# Varying an antibody Fv against a bacteriophage protein

The surface that this antibody Fv covers on its target, a bacteriophage protein, centres on a helix displaying a tryptophan among several arginines. Neighbouring strands and loops add a rim of polar and aromatic side chains.

Target sequence: MYQYSFGNIDDDCDGPTIGGVEEFRSARWLIGRCGAEAFDAIEIGGLMFVNDGIAEPCTEPDDVPAFYSVYLHYADGHGHGVDCVGDFAAAERARAYAAQIRDAFGWPITIDRTPA

Starting binder: VH: EVQLVESGGGLVQPGGSLRLSCAASGFTFSNYWMNWVRQAPGKGLEWVGEIRVKAHRYTTHYAESVKGRFTISRDDSKNSLYLQMNSLKTEDTAVYYCARDGQEFYGGRIYFYEFAPWGQGTTVTVSS VL: DIVMTQTPLSLSVTPGQPASISCKSSQSLLILGVPLFLNWVLQKPGQSPQRLIYETSNRASGVPDRFSGSGSGTDFTLKISRVEAEDVGVYYCMQDMKTITFGQGTKLEIK

This is the structural model for those sequences.
């Protein structure tokens, strides 16, 4: 799980750099280093800040996501759980990014917690 | 200051065993993949293997030339990386380096630490 | 394994003149059209290797802007626009796509 610092306006580049070339570069690196066979699914979650820049998944109906994350799920024997490969302020951008990965590698998007 | 320091090199006979250590300081060791790379006298660099982090179940991968004879391990509580070398051959004679590996995604930014830094190396000589 | 082939293997350069080193991989190093897995490492005489260029074209911290990396797919180049005495050493290209392999090295000398 990433730990985010969401600082004051006075801190230069405070708040997460959400969505962009840096996110997509992270996905390419992880896939290339692990190999495509290491992953079996894509997941999209909504996240909220809980304290001191720590983000946790939105799990309750009343939770309001601050941003959305795209994850790659590890196949059996290659890892445990998921790794984050992108953070996005807009749900639509998270879905588009996840769809690009799906189209390139054929992994299904098995969890999508973006609003309808 | 980010540092890696290898130790445990020495002279050993063919068929023998040796254990190398790499001590890390100045960074959160448990967050990074680690590699061993060797250099035979007068030759180029050769990757030996890698070990990943706890989230990846400490998975290891090895060059074909050492597979089955060498074992990489780590102790995150001691900030230490290890290379157990068994059934040593004269062609295993080299300087052995450890190197940090990986990227961190933090605060919406990617920090690139692939093969940075390297240690200063420890020398292994396999000779009768 | 991906084989990395460097040319030339040795290079003698007058100070202030440019130098160029080629590295070719036996397989494409692209992931989704981006060549992230080509790196350059410098080993100065008597020293440990050090990262010079990562992800084809990004200079490591402290590397002068006279060093530049470029390339895509299977063909990559390291250029030094004006060689200085401190640039002597052996230059390795390295790929880290799934496994890790190095080129043979290019020894740079000052004449």
């Amino acid at each position: 799980m990433y730990q985010y610092s969401f600082g004051n306006i006075d801190d230069d580049c405070d708040g997460p750099t959400i969505g962009g070339v840096e996110e997509f570069r992270s996905a390419r690196w992880l896939i290339g280093r692990c190999g495509a066979e290491a992953f079996d699914a894509i997941e999209i979650g909504g996240l909220m800040f809980v304290n001191d820049g720590i983000a946790e998944p939105c799990t309750e109906p009343d939770d309001v996501p601050a941003f959305y994350s795209v994850y790659l799920h590890y196949a059996d024997g290659h890892g445990h759980g998921v790794d984050c490969v992108g953070d996005f302020a807009a749900a639509e951008r998270a879905r588009a990014y996840a769809a690009q990965i799906r189209d390139a590698f054929g992994w299904p998007i098995t969890i999508d917690r973006t609003p309808a | 200051e980010v540092q890696l320091v290898e130790s445990g090199g020495g002279l050993v006979q063919p068929g023998g065993s040796l254990r190398l250590s790499c001590a890390a300081s100045g960074f959160t060791f448990s967050n990074y993949w680690m590699n061993w790379v060797r250099q035979a006298p007068g030759k180029g660099l050769e990757w030996v293997g890698e070990i990943r982090v706890k989230a990846h179940r400490y998975t290891t991968h090895y060059a074909e030339s050492v597979k089955g004879r060498f074992t990489i391990s780590r102790d995150d509580s001691k900030n230490s990386l290890y290379l157990q070398m068994n059934s040593l051959k004269t062609e295993d004679t080299a300087v052995y380096y450890c190197a940090r590996d990986g990227q961190e995604f933090y605060g919406g930014r990617i920090y690139f630490y692939e093969f940075a830094p390297w240690g200063q190396g420890t020398t292994v000589t396999v000779s009768s | 394994d991906i084989v990395m082939t460097q040319t030339p293997l040795s290079l003698s350069v007058t100070p202030g003149q440019p130098a160029s080193i080629s590295c070719k991989s036996s397989q494409s190093l692209l992931i989704l059209g981006v060549p992230l897995f080509l790196n350059w490492v410098l080993q100065k005489p008597g020293q440990s290797p050090q990262r010079l260029i990562y992800e084809t074209s990004n200079r490591a911290s402290g590397v002068p802007d006279r060093f530049s990396g470029s390339g895509s797919g299977t063909d990559f180049t390291l250029k030094i626009s004006r060689v200085e005495a401190e640039d002597v050493g052996v230059y390795y290209c390295m790929q880290d796509m799934k496994t890790i392999t190095f080129g043979q090295g290019t020894k740079l000398e000052i004449k």

Binder residues are marked VH or VL, and unmarked residues belong to the target. Numbering runs sequentially along each chain and follows no antibody scheme. Every structure and outcome here comes from computer prediction, with nothing measured at the bench.

At the start, VH Trp33 and VL Phe37 lie against Trp29 and Arg33, while VH Glu50, VH Asp101 and VL Asp96 form salt bridges with Arg33. The binder's CDR-L1 loop covers Arg28, and CDR-H2 reaches Tyr74, His80 and Asp83. Each mutant is built on and compared with the baseline, the best design so far.

1. VH Gly107Ser/Glu114Asp alters two CDR-H3 residues: a glycine that grazes Tyr4 and a glutamate that rests on Trp29 and hydrogen-bonds to it. Predicted affinity is about level, and the starting design remains the baseline. The model cannot place this mutant reliably, so whether the shorter acid still reaches Trp29 is unknown.

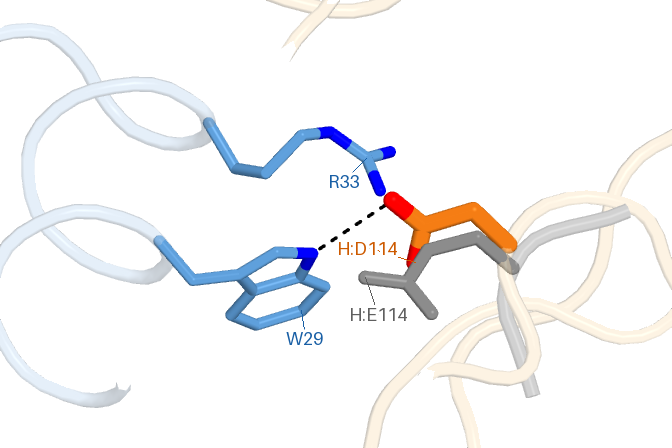
VH Glu114Asp is shown near Trp29 and Arg33, with the old side chain gray, the new one orange and target residues blue. In every panel, a dashed line is a polar contact in that particular model; the discussion ignores those that don't recur across predictions.

2. VH Phe112Pro comes with VL Leu36Asp. The phenylalanine leans on Arg25, and the leucine touches Arg25, Arg28 and Trp29. This mutant is a better predicted binder and becomes the baseline. In a shifted pose, the proline meets Trp29 and the aspartate forms a salt bridge with Arg28, although VH Arg52 loses its hydrogen bond to the Arg33 backbone. The new charge pair plausibly helps, but neither change is tested alone.

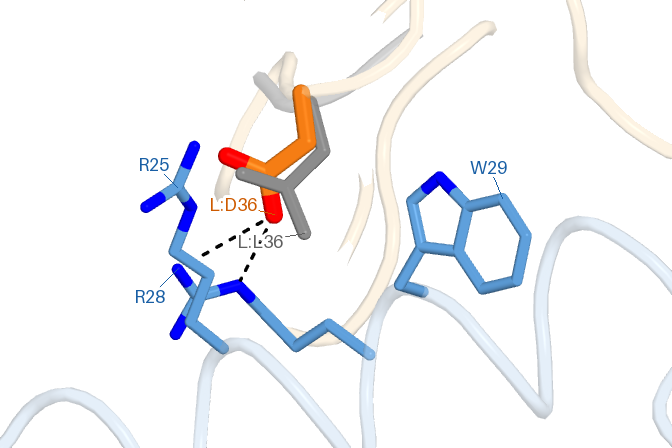
VL Leu36Asp is shown with Arg25, Arg28 and Trp29.

3. VH Arg57Ile and VL Leu32Ile replace an arginine lying against His80 and a leucine touching Arg28 and Phe105. Predicted affinity falls sharply, and both changes are dropped. No dependable pose emerges to explain the fall. Isoleucine branches close to the backbone and might fit either loop awkwardly, but that is conjecture.

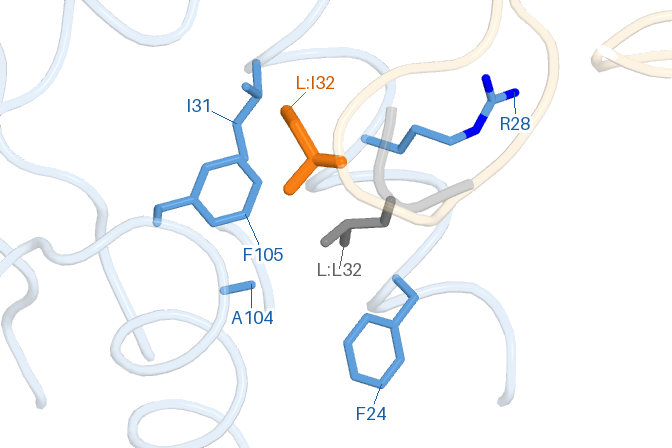
VL Leu32Ile appears among Phe24, Arg28, Ile31, Ala104 and Phe105 of the target.

4. VH Arg57Gly/Tyr106Asp/Pro112Phe changes residues that contact His80, Tyr4 and Trp29, respectively. By the model, the mutant is less likely to bind, so the baseline stands. The binder shifts, leaving the glycine only brushing His80, the aspartate without a steady partner and the phenylalanine against Arg25. Removing two large side chains from the rim may cost useful contact, though the three effects cannot be separated.

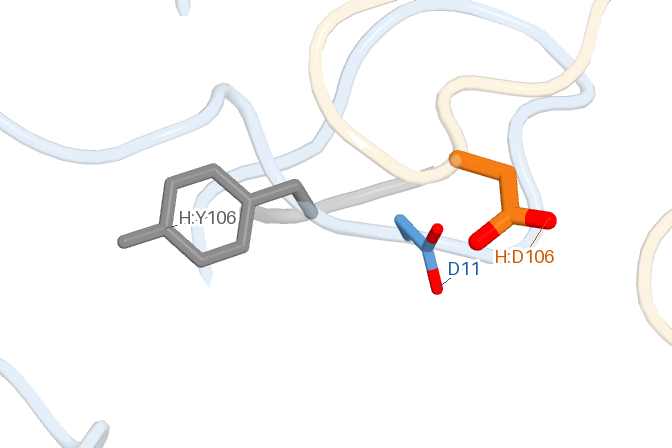
VH Tyr106Asp is shown with Asp11, with the old binder laid onto the new pose.

5. VL Asp96Glu lengthens a CDR-L3 residue whose backbone, in the current baseline, hydrogen-bonds to Arg33. Predicted affinity rises, and the change is carried forward. The glutamate makes a salt bridge with Arg33 and a hydrogen bond to Trp29, while VH Phe105 picks up contact with Asp14. This lone change earns the credit, probably because one extra methylene brings the carboxylate within reach of both helix residues in this pose.

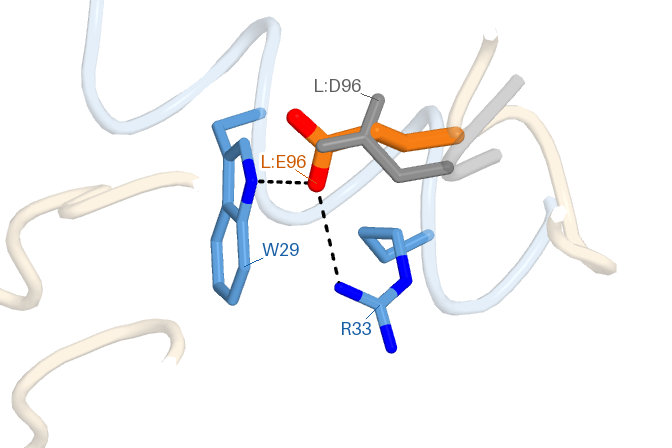
VL Asp96Glu is drawn beside Trp29 and Arg33.

6. VH Phe105Val replaces a CDR-H3 ring that lies over Asp14 and Gly15 in a target loop. The result is a poorer predicted binder and is set aside. The pose moves, valine touches Pro16 instead, and VH Ile110 loses contact with Leu30. A small branched side chain probably cannot cover the surface that a flat ring does.

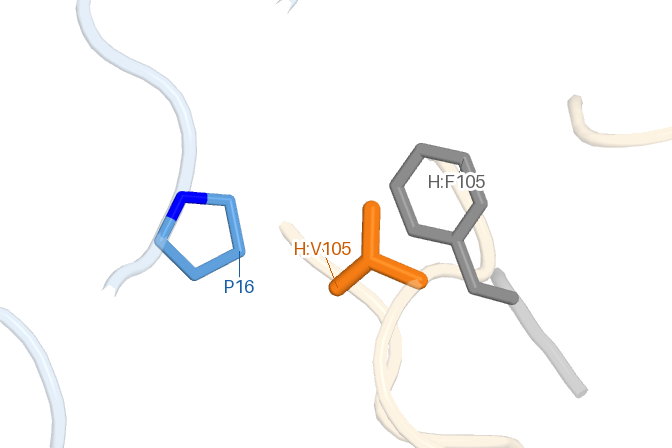
VH Phe105Val is shown near Pro16, with the old binder overlaid on the new pose.

7. VH Pro112Phe/Phe115Tyr with VL Asp36Leu restores two starting residues and adds a hydroxyl to VH Phe115, which has no steady target contact. The proline touches Arg25 and Trp29, with a backbone hydrogen bond to the former, and the aspartate pairs with Arg28. Predicted affinity rises greatly, making this the new baseline. The pose shifts so that VH Phe112 spans Arg25, Ser26 and Trp29 and forms a backbone-to-backbone hydrogen bond with Asp14. VL Leu36 covers Arg28 and Trp29, and VH Phe105 moves onto Trp29 and Leu30. Fuller nonpolar coverage of the helix is a likely reason. VH Tyr115 still has no steady partner, however, and the contacts do not explain why the restored pair fares so well alongside it and VL Glu96.

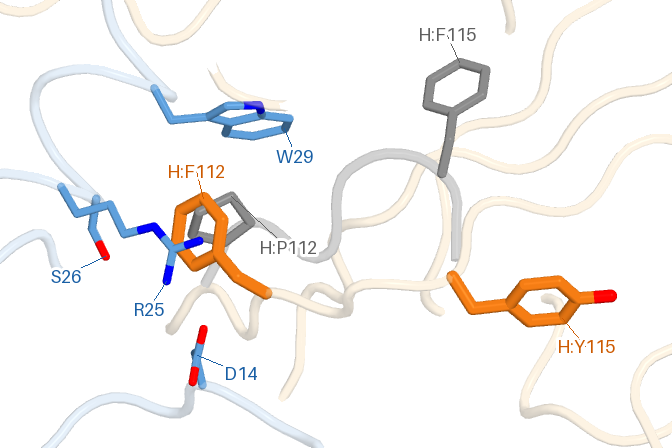
VH Pro112Phe/Phe115Tyr is shown with Asp14, Arg25, Ser26 and Trp29.

8. VH Glu50Met/Phe105Ile is combined with the framework change VL Tyr54Trp. The glutamate forms a salt bridge with Arg33, the phenylalanine sits on Trp29 and Leu30, and the tyrosine skims Arg25. The model finds this mutant less likely to bind, and it is not kept. Methionine scarcely reaches Arg33, isoleucine retains only Trp29, and tryptophan stays at the fringe of Arg25. The missing charge pair and the lost Leu30 contact could both contribute.

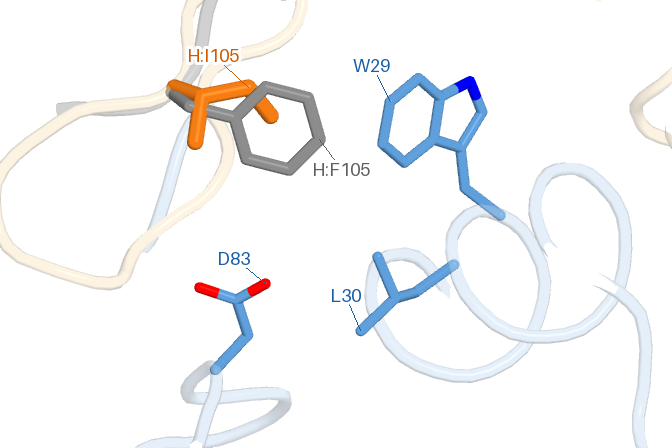
VH Phe105Ile appears with Trp29, Leu30 and Asp83.

9. VH Phe105Arg and VL Leu32Glu put charges at two nonpolar positions. The phenylalanine contacts Trp29 and Leu30, while the leucine nestles among Phe24, Arg28 and the target's own Phe105, its backbone hydrogen-bonded to Arg28. This is a far poorer predicted binder, and the baseline holds. In an altered pose, the arginine forms a salt bridge with Asp14, and the glutamate touches only Ala104 and Phe105. VH Trp33 parts from Trp29, and VH Arg52 and VH His56 lose hydrogen bonds. A new salt bridge apparently cannot repay the disruption of hydrophobic contacts along the helix.

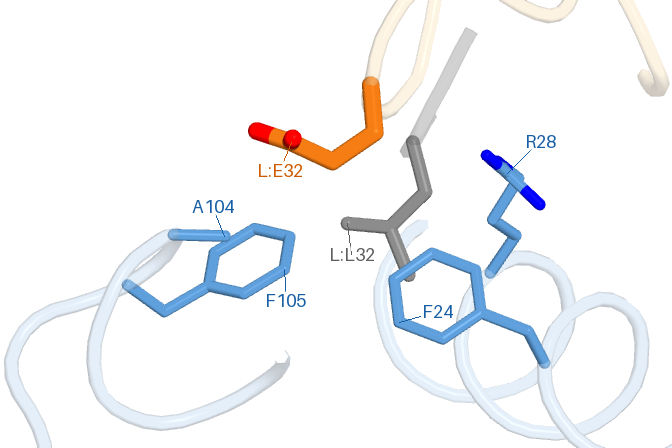
VL Leu32Glu is drawn with target residues Phe24, Arg28, Ala104 and Phe105.

10. VH Phe105Tyr/Gly108Ser/Phe112Tyr brings three hydroxyl groups into CDR-H3. The two phenylalanines together cover Arg25, Ser26, Trp29 and Leu30, and the glycine backbone hydrogen-bonds to that of Cys84. Predicted affinity falls, so none is retained. Serine preserves the Cys84 bond, but VH Tyr105 hardly meets Trp29, and VH Tyr112 keeps only Arg25, losing the backbone bond to Asp14 as well. The ring positions may have little room for polar tips, though no single change can be blamed.

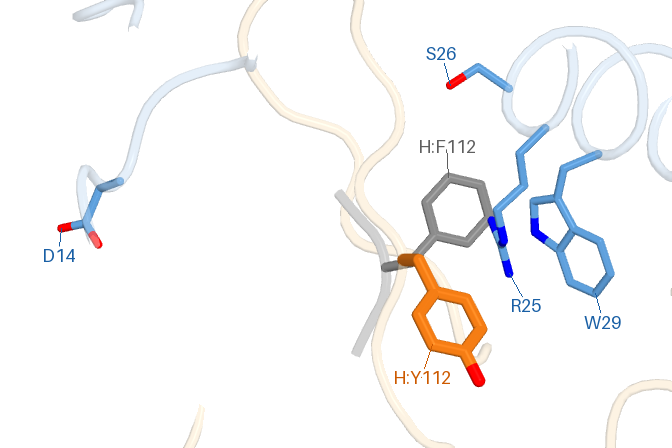
VH Phe112Tyr is shown alongside Asp14, Arg25, Ser26 and Trp29.

11. VL Leu36Tyr enlarges a CDR-L1 side chain that rests against Arg28 and Trp29. The mutant is about as likely to bind, by the model, and leucine stays in the baseline. Tyrosine hydrogen-bonds to Glu22 and Arg28 but gives up Trp29, and the VL Glu96 backbone loses its bond to Arg33. The gains and losses seem to cancel.

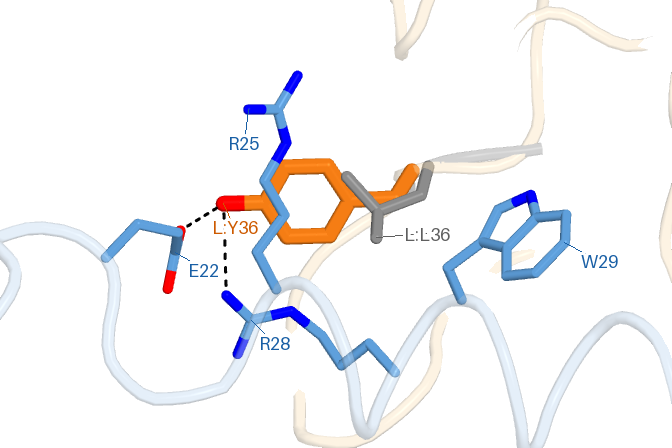
VL Leu36Tyr appears with Glu22, Arg25, Arg28 and Trp29.

12. VL Val34Glu places an acid where valine touches Arg28. Predicted affinity is essentially unchanged, and the baseline keeps valine. Glutamate lies against Arg28 too, without forming a salt bridge. Its methylenes may simply stand in for the valine, since opposite charges need suitable geometry to pair.

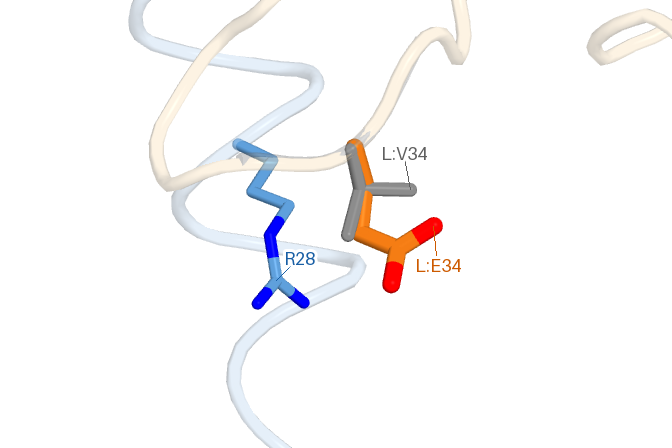
VL Val34Glu is shown next to Arg28.

13. VL Val34Ala/Glu96His trims the valine beside Arg28 and replaces the glutamate, which now lies along Arg33 and hydrogen-bonds to it through its backbone. A poorer predicted binder results, and the changes are discarded. Both new residues keep those contacts, so the contacts offer no clear explanation. Less negative charge near Arg33 or thinner coverage of Arg28 might be responsible.

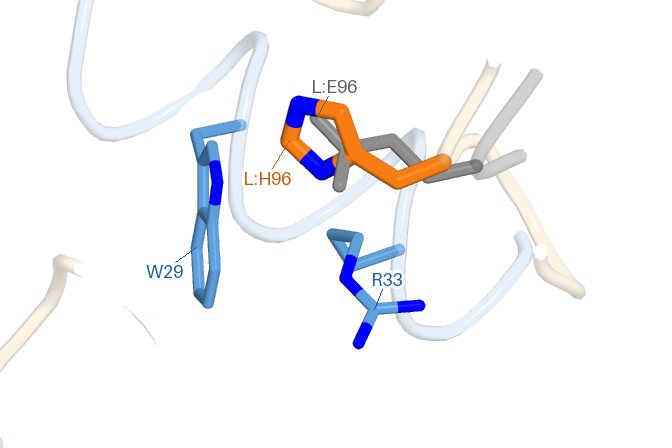
VL Glu96His is drawn with Trp29 and Arg33.

14. VH Trp33Thr/Tyr113Trp replaces a CDR-H1 tryptophan spanning Trp29, Arg33 and Cys34, and a CDR-H3 tyrosine touching Cys13. Predicted affinity falls, leaving the baseline in place. Threonine only grazes Arg33, the new tryptophan meets Tyr2 instead of Cys13, and VL Glu96 loses its hold on Arg33. Removing the broad ring over the helix is a plausible cause, although the second change may share the cost.

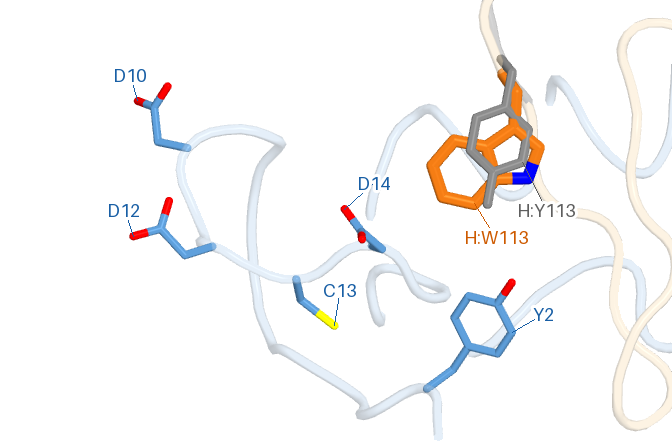
VH Tyr113Trp is shown with Tyr2, Asp10, Asp12, Cys13 and Asp14.

The best design overall is mutant 7, a far better predicted binder than the start. Because two earlier changes are reversed in it, it differs from the start only by VH Phe115Tyr and VL Asp96Glu.

Final binder: VH: EVQLVESGGGLVQPGGSLRLSCAASGFTFSNYWMNWVRQAPGKGLEWVGEIRVKAHRYTTHYAESVKGRFTISRDDSKNSLYLQMNSLKTEDTAVYYCARDGQEFYGGRIYFYEYAPWGQGTTVTVSS VL: DIVMTQTPLSLSVTPGQPASISCKSSQSLLILGVPLFLNWVLQKPGQSPQRLIYETSNRASGVPDRFSGSGSGTDFTLKISRVEAEDVGVYYCMQEMKTITFGQGTKLEIK

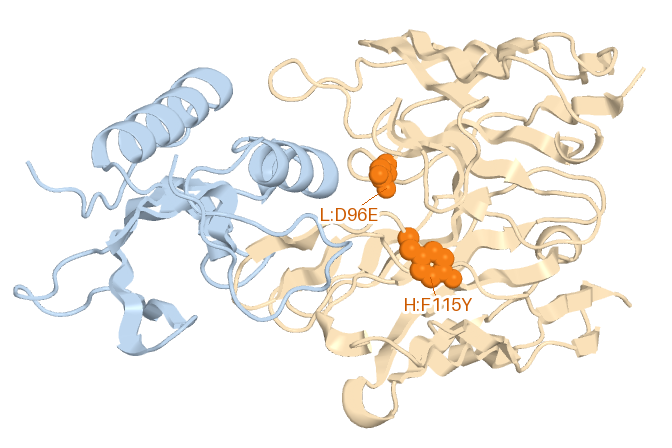
The whole final complex is shown with the target pale blue, the binder pale orange and side chains that differ from the start as orange spheres.

For this target, the predictions favor a binder that surrounds Trp29 with aromatic and nonpolar side chains: VH Trp33, VH Phe105, VH Ile110, VH Phe112, VL Leu36 and VL Phe37. They also favor acids around Arg33, with VH Glu50 and VH Asp101 forming salt bridges. Glutamate at VL 96 is the only improvement isolated by a single change, though its salt bridge is absent from the final pose. At the edges, the favored design sets VL Leu32 against Phe24 and Arg28, VH Arg57 against His80, and VH Arg109 in a salt bridge with Asp87.

The model tolerates glutamate at VL 34 and tyrosine at VL 36 without rewarding either. It disfavors valine at VH 105 and, on the weaker evidence of combined changes, other replacements of that ring, isoleucine or glutamate at VL 32, a small residue at VH 33, and loss of VH Arg57 or the acids near Arg33. Above all, the predictions argue against trading away coverage of the helix for a polar contact at the rim.